Student: The target is a bacterial glyoxalase/bleomycin resistance protein/dioxygenase.

Target sequence: MTPFKKVHHICIAVHDIERASEYYESVGIGPWQDYGSLAQYSDLEVPDVDGFFASVYRTAQVGDLQLQLVQPGAGSPQRRFLDEHGEGIFHIGFEVGDIDESEAQAAALRMEVLMRGRRPDGSGFAYFDTADRAGGVVLELRSTSAPASS

Starting minibinder sequence: MTELEKIWAMLFAAGEKNGFTPQVMKALRLYNKYVQSARKNKESKESKELLRKLLREVRKIFFN

Here is the predicted structure of the unmutated complex.
Amino acid sequence: MTPFKKVHHICIAVHDIERASEYYESVGIGPWQDYGSLAQYSDLEVPDVDGFFASVYRTAQVGDLQLQLVQPGAGSPQRRFLDEHGEGIFHIGFEVGDIDESEAQAAALRMEVLMRGRRPDGSGFAYFDTADRAGGVVLELRSTSAPASS
Amino acid sequence: MTELEKIWAMLFAAGEKNGFTPQVMKALRLYNKYVQSARKNKESKESKELLRKLLREVRKIFFN
Repeated sequence: MTPFKKVHHICIAVHDIERASEYYESVGIGPWQDYGSLAQYSDLEVPDVDGFFASVYRTAQVGDLQLQLVQPGAGSPQRRFLDEHGEGIFHIGFEVGDIDESEAQAAALRMEVLMRGRRPDGSGFAYFDTADRAGGVVLELRSTSAPASS
Repeated sequence: MTELEKIWAMLFAAGEKNGFTPQVMKALRLYNKYVQSARKNKESKESKELLRKLLREVRKIFFN
């Protein structure tokens, strides 16, 4: 059983997010919006908290696919990856319903978690340490936060 | 709601209302470092020091 069934986004690591955003807009890919505050994850398990918060993300919608740009912050694990491998696709994110159940499915596939985070409603993300086996790509599971309902 | 959950909610609300200033972000980073450290051992020297620093920053933000 695999949770990797529905692609949600592709994230591209870049040195200069302003320059990259401008290029994509020049060819009609945009508009680019800032990602929400990374502080929204009330329960983080990341190798370097300071590096995690130093990263800058932007998103643009292209049909059913979200494109993301990340300018990794100094000292972040993503920055070290960028410095070693260059600009390019950093991770592919897959939409799931229950992130905890999906993470358990990934564990059954012997995938190791690189980073994970949860919002108060239990939604969140998990990045897996897959780059060496997946052509440089970090596979990610993510779930959409529940809308306010009451 | 635990005391720790209240601290996160106060900091996040301040960030949304008045902006995620360097001061608010310093407190949020301390919060996350404490949560990760306390998950391993909340009685460790590291956890106690992080909590002390976190509470000091929260006091500066909300009590001047």

Tutor: All structures and outcomes here come from computation, not from experiment.

Student: What does p.Phe12Lys do in the binder's first helix?

Tutor: The variant scores far below the starting design. Phe12 rests against the target's Ala39 and Gln40, and with lysine there is no reliable model of the complex. A flexible, charged chain is probably a poor substitute for that broad ring.

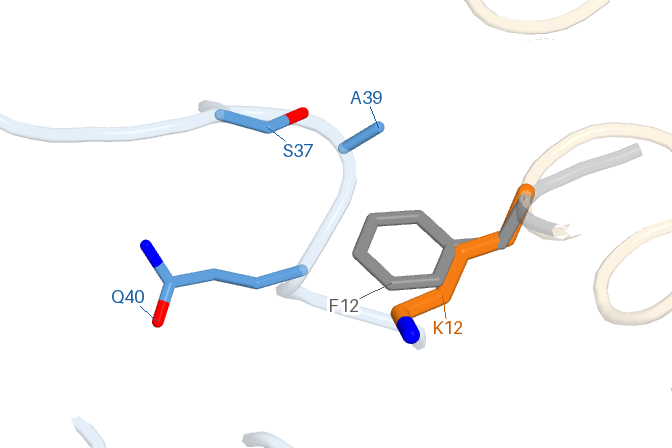
The p.Phe12Lys site, with the old side chain in gray, the new one in orange, and target Ser37, Ala39 and Gln40 in blue. Dashes in these pictures mark polar contacts in a single prediction; the text follows the consensus of the predictions, so the two can differ.

Student: What about p.Met25Leu with p.Gln36Leu, in the second helix?

Tutor: Computed binding goes down, and the binder's placement becomes uncertain. Met25 ordinarily touches target Phe53, while Gln36 lies against target Leu44 and Glu45 and hydrogen-bonds to the Val46 backbone. A leucine side chain cannot make that bond, though either substitution could be responsible.

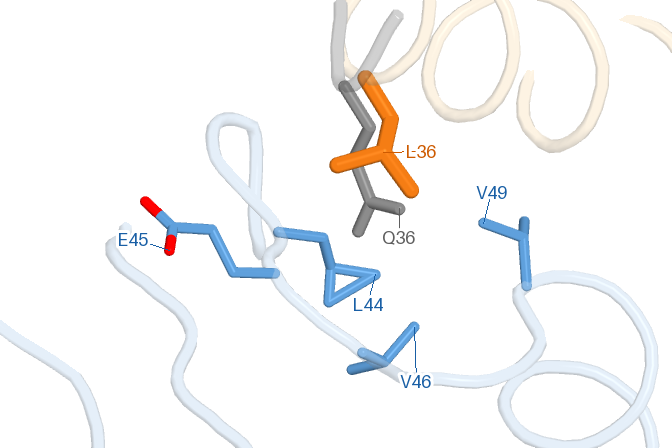
The p.Gln36Leu site with target Leu44, Glu45, Val46 and Val49.

Student: And p.Phe12Tyr?

Tutor: It scores about level with the incumbent, still the starting design, and is not kept. Tyrosine covers target Ala39 and Gln40 as phenylalanine does, suggesting that the shared ring is what matters. Elsewhere, binder Tyr31 loses its hydrogen bond to target Ser42, and binder Gln36 its contact with target Leu44.

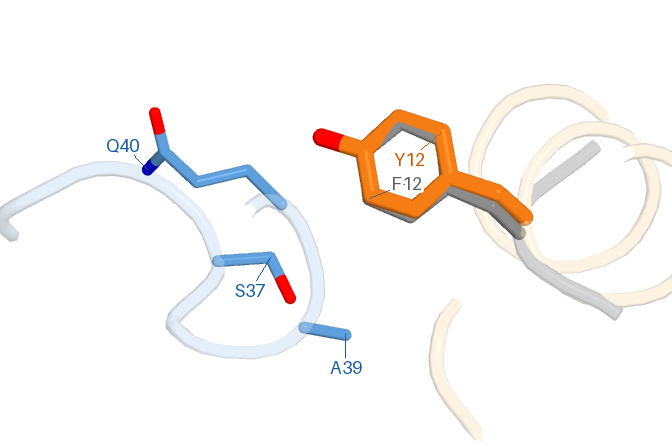
The p.Phe12Tyr site with target Ser37, Ala39 and Gln40.

Student: How does p.Trp8Met fare in the first helix?

Tutor: It comes out far behind in the prediction, with no dependable bound arrangement. Trp8 hydrogen-bonds to the backbone of target Ala39 and sits against target Gln40, Ser42 and Pro120. Methionine has neither a ring nor a side-chain donor, which may explain the drop.

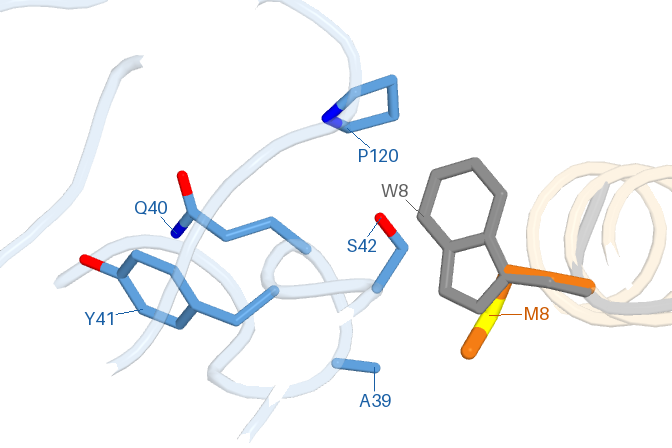
The p.Trp8Met variant laid onto the incumbent's pose, near target Ala39, Gln40, Ser42 and Pro120.

Student: What happens with p.Tyr31His, in the second helix?

Tutor: Computed binding is essentially unchanged, so the incumbent stays. Tyr31 leans on target Ser42 and bonds to its backbone, whereas histidine only grazes it. Binder Asn32 gains a hydrogen bond to the backbone of target Tyr41, perhaps compensating, while binder Arg29 and Gln36 shed some packing.

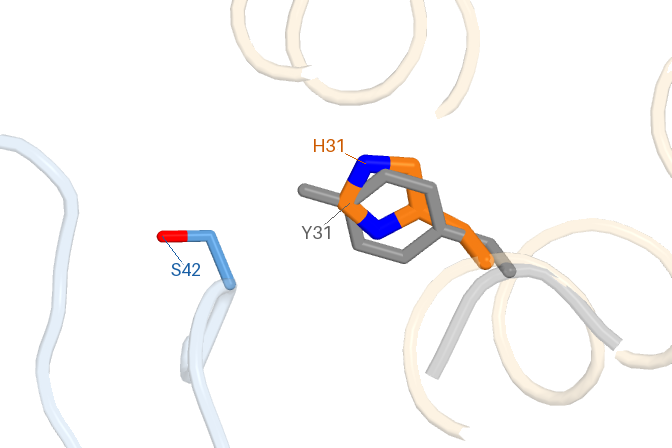
The p.Tyr31His site beside target Ser42.

Student: Suppose p.Met25Asn comes with p.Leu28Phe, along the same helix?

Tutor: The pair roughly ties with the incumbent and is not carried forward. Asn25 gives up methionine's contact with target Phe53, while Phe28 keeps leucine's contact with target Ala39 and also reaches Phe53. Binder Asn32 and Gln36 lose their packing against target Phe53 and Glu45, respectively. Gains and losses may cancel.

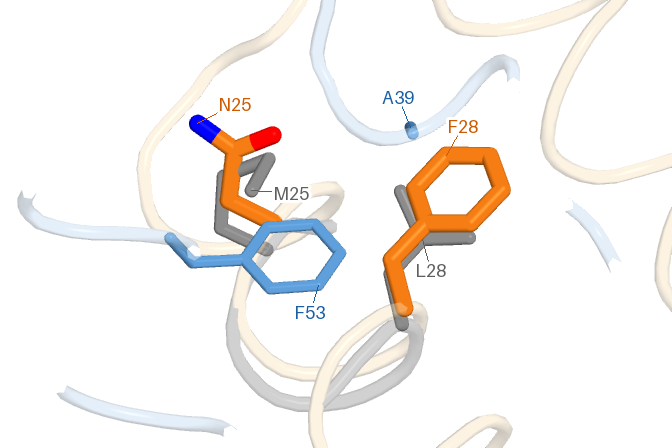
The p.Leu28Phe and p.Met25Asn sites with target Ala39 and Phe53.

Student: What about p.Lys33Arg and p.Arg39Glu, also in the second helix?

Tutor: This variant scores far below the incumbent and cannot be placed with confidence. Binder Lys33 normally touches target Val49 and forms a salt bridge with Asp50, and binder Arg39 bridges to target Asp43 and Glu45. Glutamate facing those two acids plausibly causes repulsion, although its effect is not separated from that of Arg33.

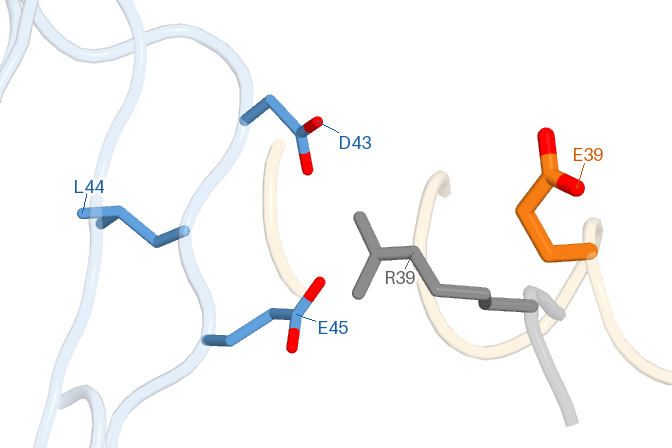
The p.Arg39Glu site with target Asp43, Leu44 and Glu45.

Student: And p.Met25Glu alone?

Tutor: The prediction hardly moves, and methionine stays. Glutamate makes no lasting contact with the target, so Met25's packing against target Phe53 appears dispensable in this design.

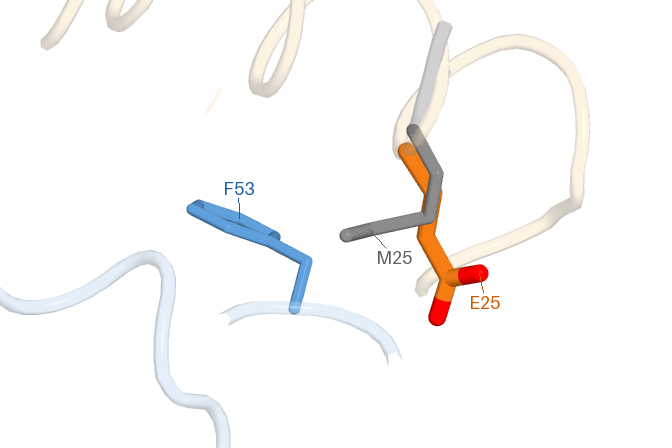
The p.Met25Glu site beside target Phe53.

Student: How do p.Phe12Val and p.Arg29Leu do together?

Tutor: Computed binding goes down sharply, leaving no trustworthy model of the complex. The ring against target Ala39 and Gln40 is gone. So is a second-helix arginine that lies along target Val49, Asp50 and Phe53 and pairs with Asp50's charge. Either loss could matter.

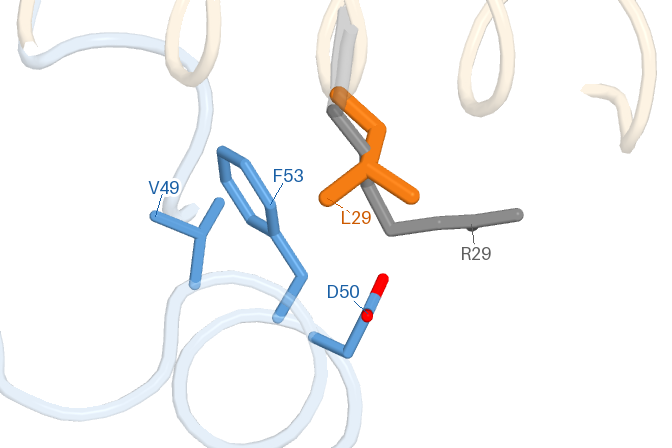
The p.Arg29Leu site with target Val49, Asp50 and Phe53.

Student: What does p.Phe12Val do by itself?

Tutor: It also comes out far behind, with its placement unresolved. Valine is hydrophobic, but probably too short to cover target Ala39 and Gln40, and its branching suits helices less well. Since this substitution suffices for a large drop, the previous variant says little about binder Arg29.

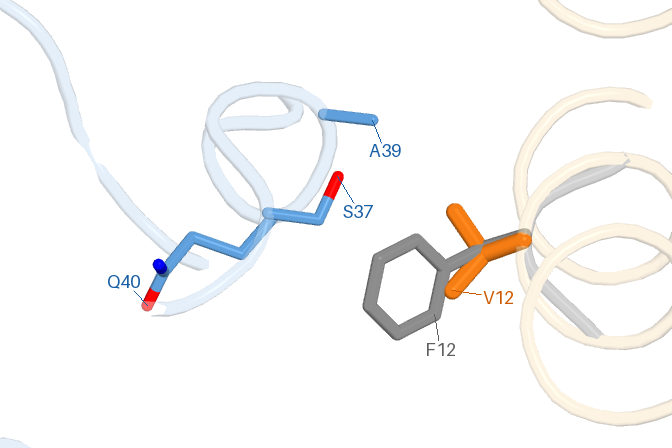
The p.Phe12Val variant laid onto the incumbent's pose, near target Ser37, Ala39 and Gln40.

Student: What about p.Asn32Lys, in the second helix?

Tutor: That scores far below the incumbent, and no convincing complex emerges. Asn32 nestles against the target's Leu44, Val49 and Phe53. This hydrophobic patch probably accommodates neither lysine's length nor its charge, which is costly to remove from water.

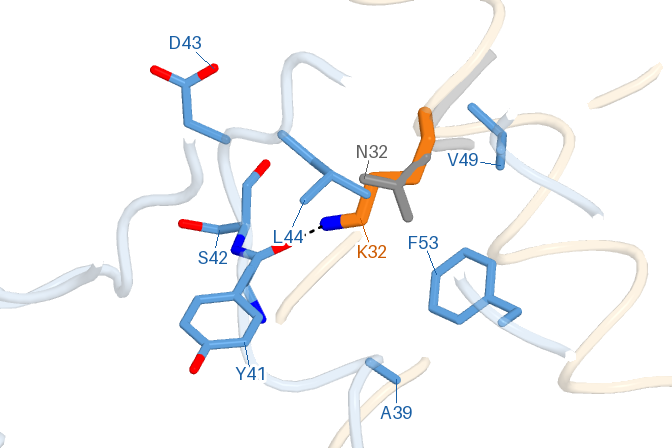
The p.Asn32Lys site among target residues including Leu44, Val49 and Phe53.

Student: And p.Phe20Lys with p.Leu28Phe?

Tutor: The variant falls far behind in the prediction, without a settled position on the target. In the incumbent, Phe20, in the loop between the first two helices, touches target Ser37, and Leu28 touches target Ala39. Because Phe28 is tolerated alongside Asn25, suspicion falls on losing the loop's ring, but that is an inference.

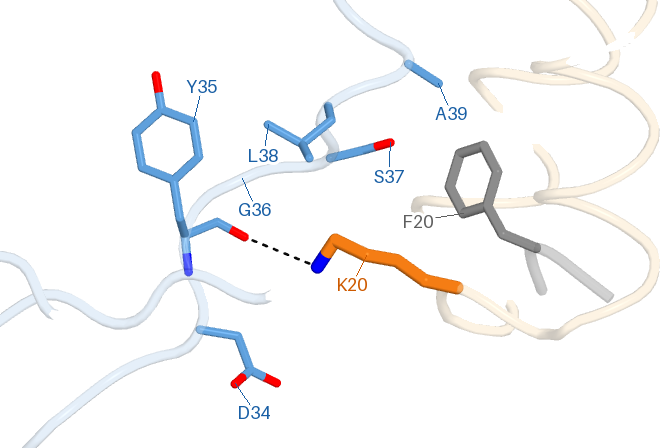
The p.Phe20Lys site with the target stretch from Asp34 to Ala39.

Student: What comes of p.Lys33Glu with p.Val35Ala?

Tutor: Computed binding goes down, and the bound arrangement is uncertain. Binder Val35 only brushes target Asp43, whereas binder Lys33 forms a salt bridge with target Asp50. Turning that attraction into repulsion seems the likelier cause, though alanine may contribute.

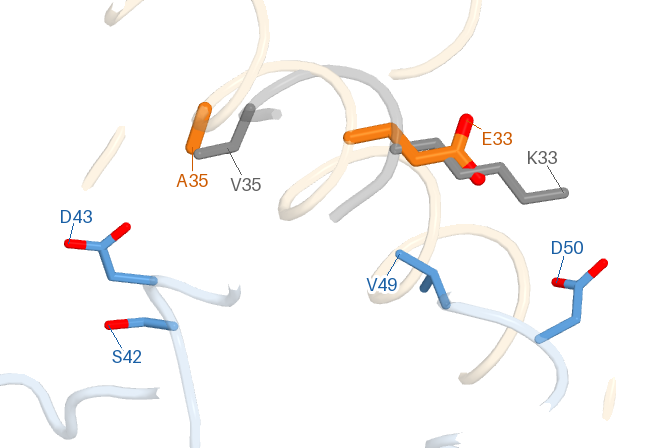
The p.Lys33Glu and p.Val35Ala sites with target Ser42, Asp43, Val49 and Asp50.

Student: How about p.Phe20Lys with p.Tyr31Phe?

Tutor: It scores far below the incumbent, again with no reliable placement. The binder loses both the ring beside target Ser37 and the hydroxyl that can bond to target Ser42's backbone. Both variants containing Lys20 drop steeply, which points toward the loop without isolating it.

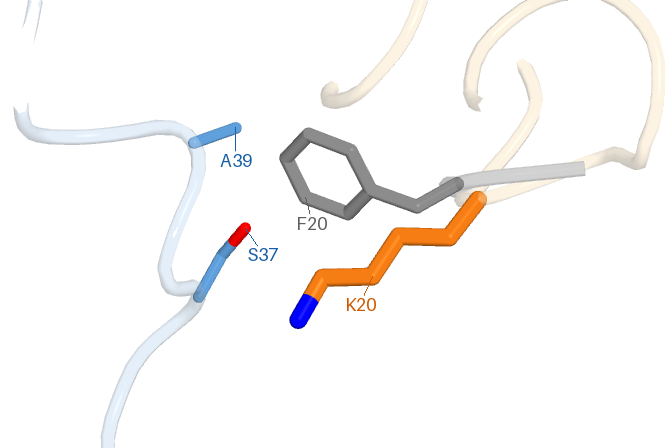
The p.Phe20Lys site, with the variant laid onto the incumbent's pose, near target Ser37 and Ala39.

Student: What about p.Leu28Phe with p.Lys33Tyr?

Tutor: This variant comes out far ahead in the prediction and becomes the incumbent. Phe28 touches target Ala39, as leucine does. Tyr33 keeps the contact with target Val49 and replaces the salt bridge to Asp50 with packing and a hydrogen bond. Binder Met25 now reaches target Ala39, although binder Tyr31 lets go of target Ser42, and binder Gln36 of target Leu44. The rings may fill the interface more snugly, but neither can take the credit alone.

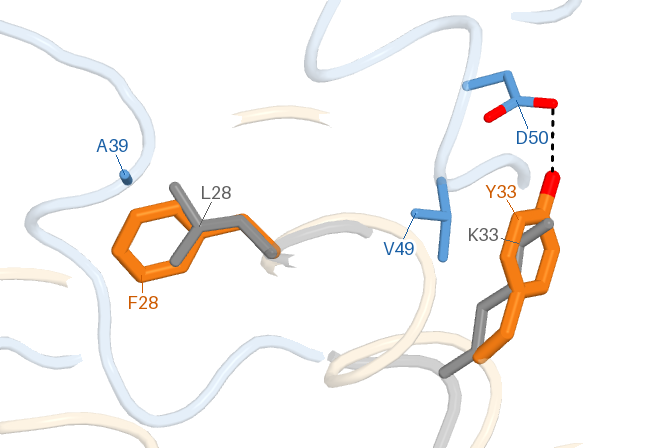
The p.Lys33Tyr and p.Leu28Phe sites with target Ala39, Val49 and Asp50.

Student: What does p.Asn32Ala do on that background?

Tutor: Computed binding goes up, and alanine joins the incumbent. It retains asparagine's contacts with target Val49 and Phe53, but not Leu44. Binder Gln36 gains packing against target Leu44 and Glu45, and binder Arg39 gains a salt bridge to that same glutamate. A small, nonpolar, helix-favoring residue plausibly lets the helix settle onto this patch, which also fits the result with lysine.

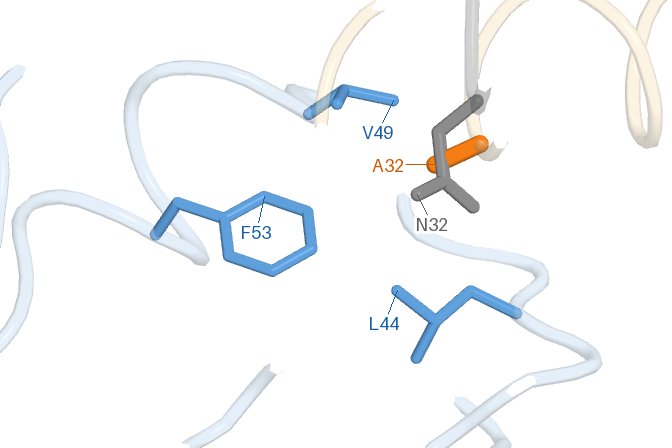
The p.Asn32Ala site with target Leu44, Val49 and Phe53.

Student: And p.Trp8His with p.Arg39Lys?

Tutor: The pair scores above the incumbent, and both are kept. His8 preserves the hydrogen bond to target Ala39's backbone and the contact with Ser42, while giving up Gln40 and Pro120. Given the methionine result, a ring with a donor may matter more than bulk. Binder Lys39 keeps the salt bridges to target Asp43 and Glu45 and lies against Glu45, but loses arginine's bond to the target's Leu44 backbone and sits near the like charge of target Arg116. These contacts do not clearly explain the gain or show which substitution supplies it.

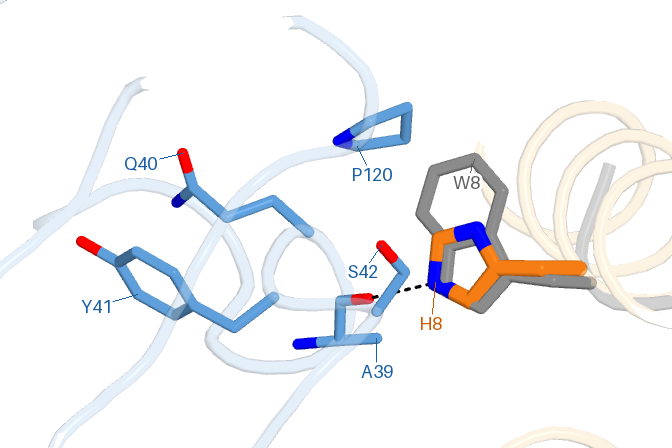
The p.Trp8His site with target Ala39, Gln40, Ser42 and Pro120.

Student: How does p.Phe12Trp fare with p.Gln36Glu?

Tutor: It comes out far behind in the prediction, so neither is kept. Trp12 still meets target Ala39 and Gln40 and adds Ser37, and Glu36 retains glutamine's contacts with target Leu44, Glu45 and Val46. However, binder Phe20 loses contact with target Ala39, and binder Arg29 with target Val49. The larger ring may displace its neighbors, or the new acid may repel target Glu45, but the contacts do not decide it.

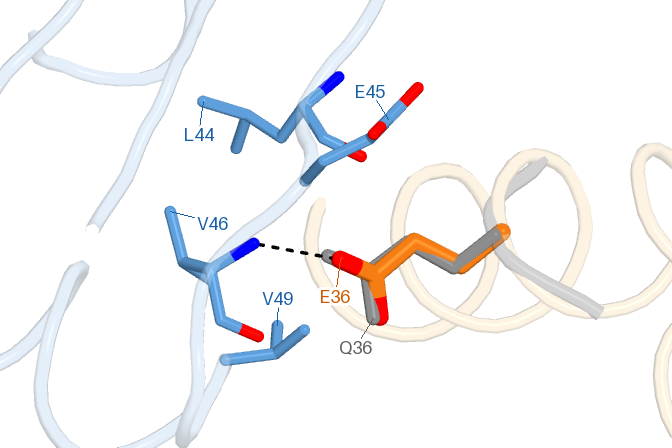
The p.Gln36Glu site with target Leu44, Glu45, Val46 and Val49.

Student: Which design is best overall?

Tutor: The one carrying p.Trp8His, p.Leu28Phe, p.Asn32Ala, p.Lys33Tyr and p.Arg39Lys. It scores far above the start, and its interface is predicted with confidence.

Its sequence: MTELEKIHAMLFAAGEKNGFTPQVMKAFRLYAYYVQSAKKNKESKESKELLRKLLREVRKIFFN

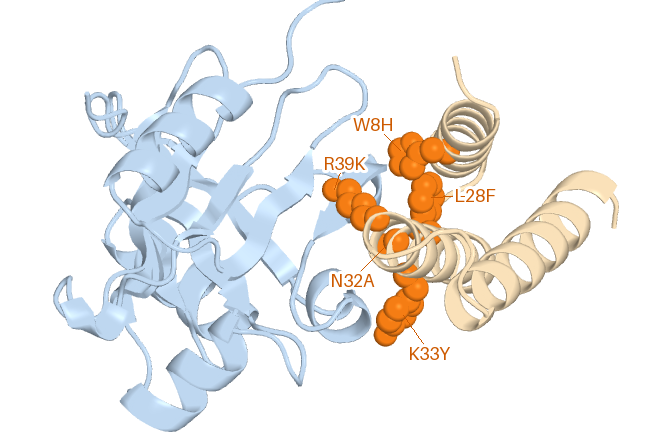
The whole final complex, with the target in pale blue, the binder in pale orange, and side chains that differ from the start as orange spheres.

Student: What does this target want from a binder?

Tutor: Around the target's Ser37, Ala39, Gln40 and Ser42, the predictions favor rings on the binder: one that can donate a hydrogen bond at position 8, phenylalanine or tyrosine at 12, and probably phenylalanine at 20. They favor small, nonpolar Ala32 against target Val49 and Phe53, and Phe28 together with Tyr33, which meet target Ala39 and Asp50, respectively. The best design also keeps Arg29 facing target Asp50, neutral Gln36 bonding to target Val46's backbone, and a positive residue at 39 facing target Asp43 and Glu45. Binder positions 25 and 31 appear more forgiving.

The predictions disfavor methionine at binder position 8, lysine or valine at 12, and lysine at 32. On the weaker evidence of paired substitutions, they also argue against lysine at 20, tryptophan at 12, leucine at 36, and acids at 33, 36 or 39, where the target is already negatively charged.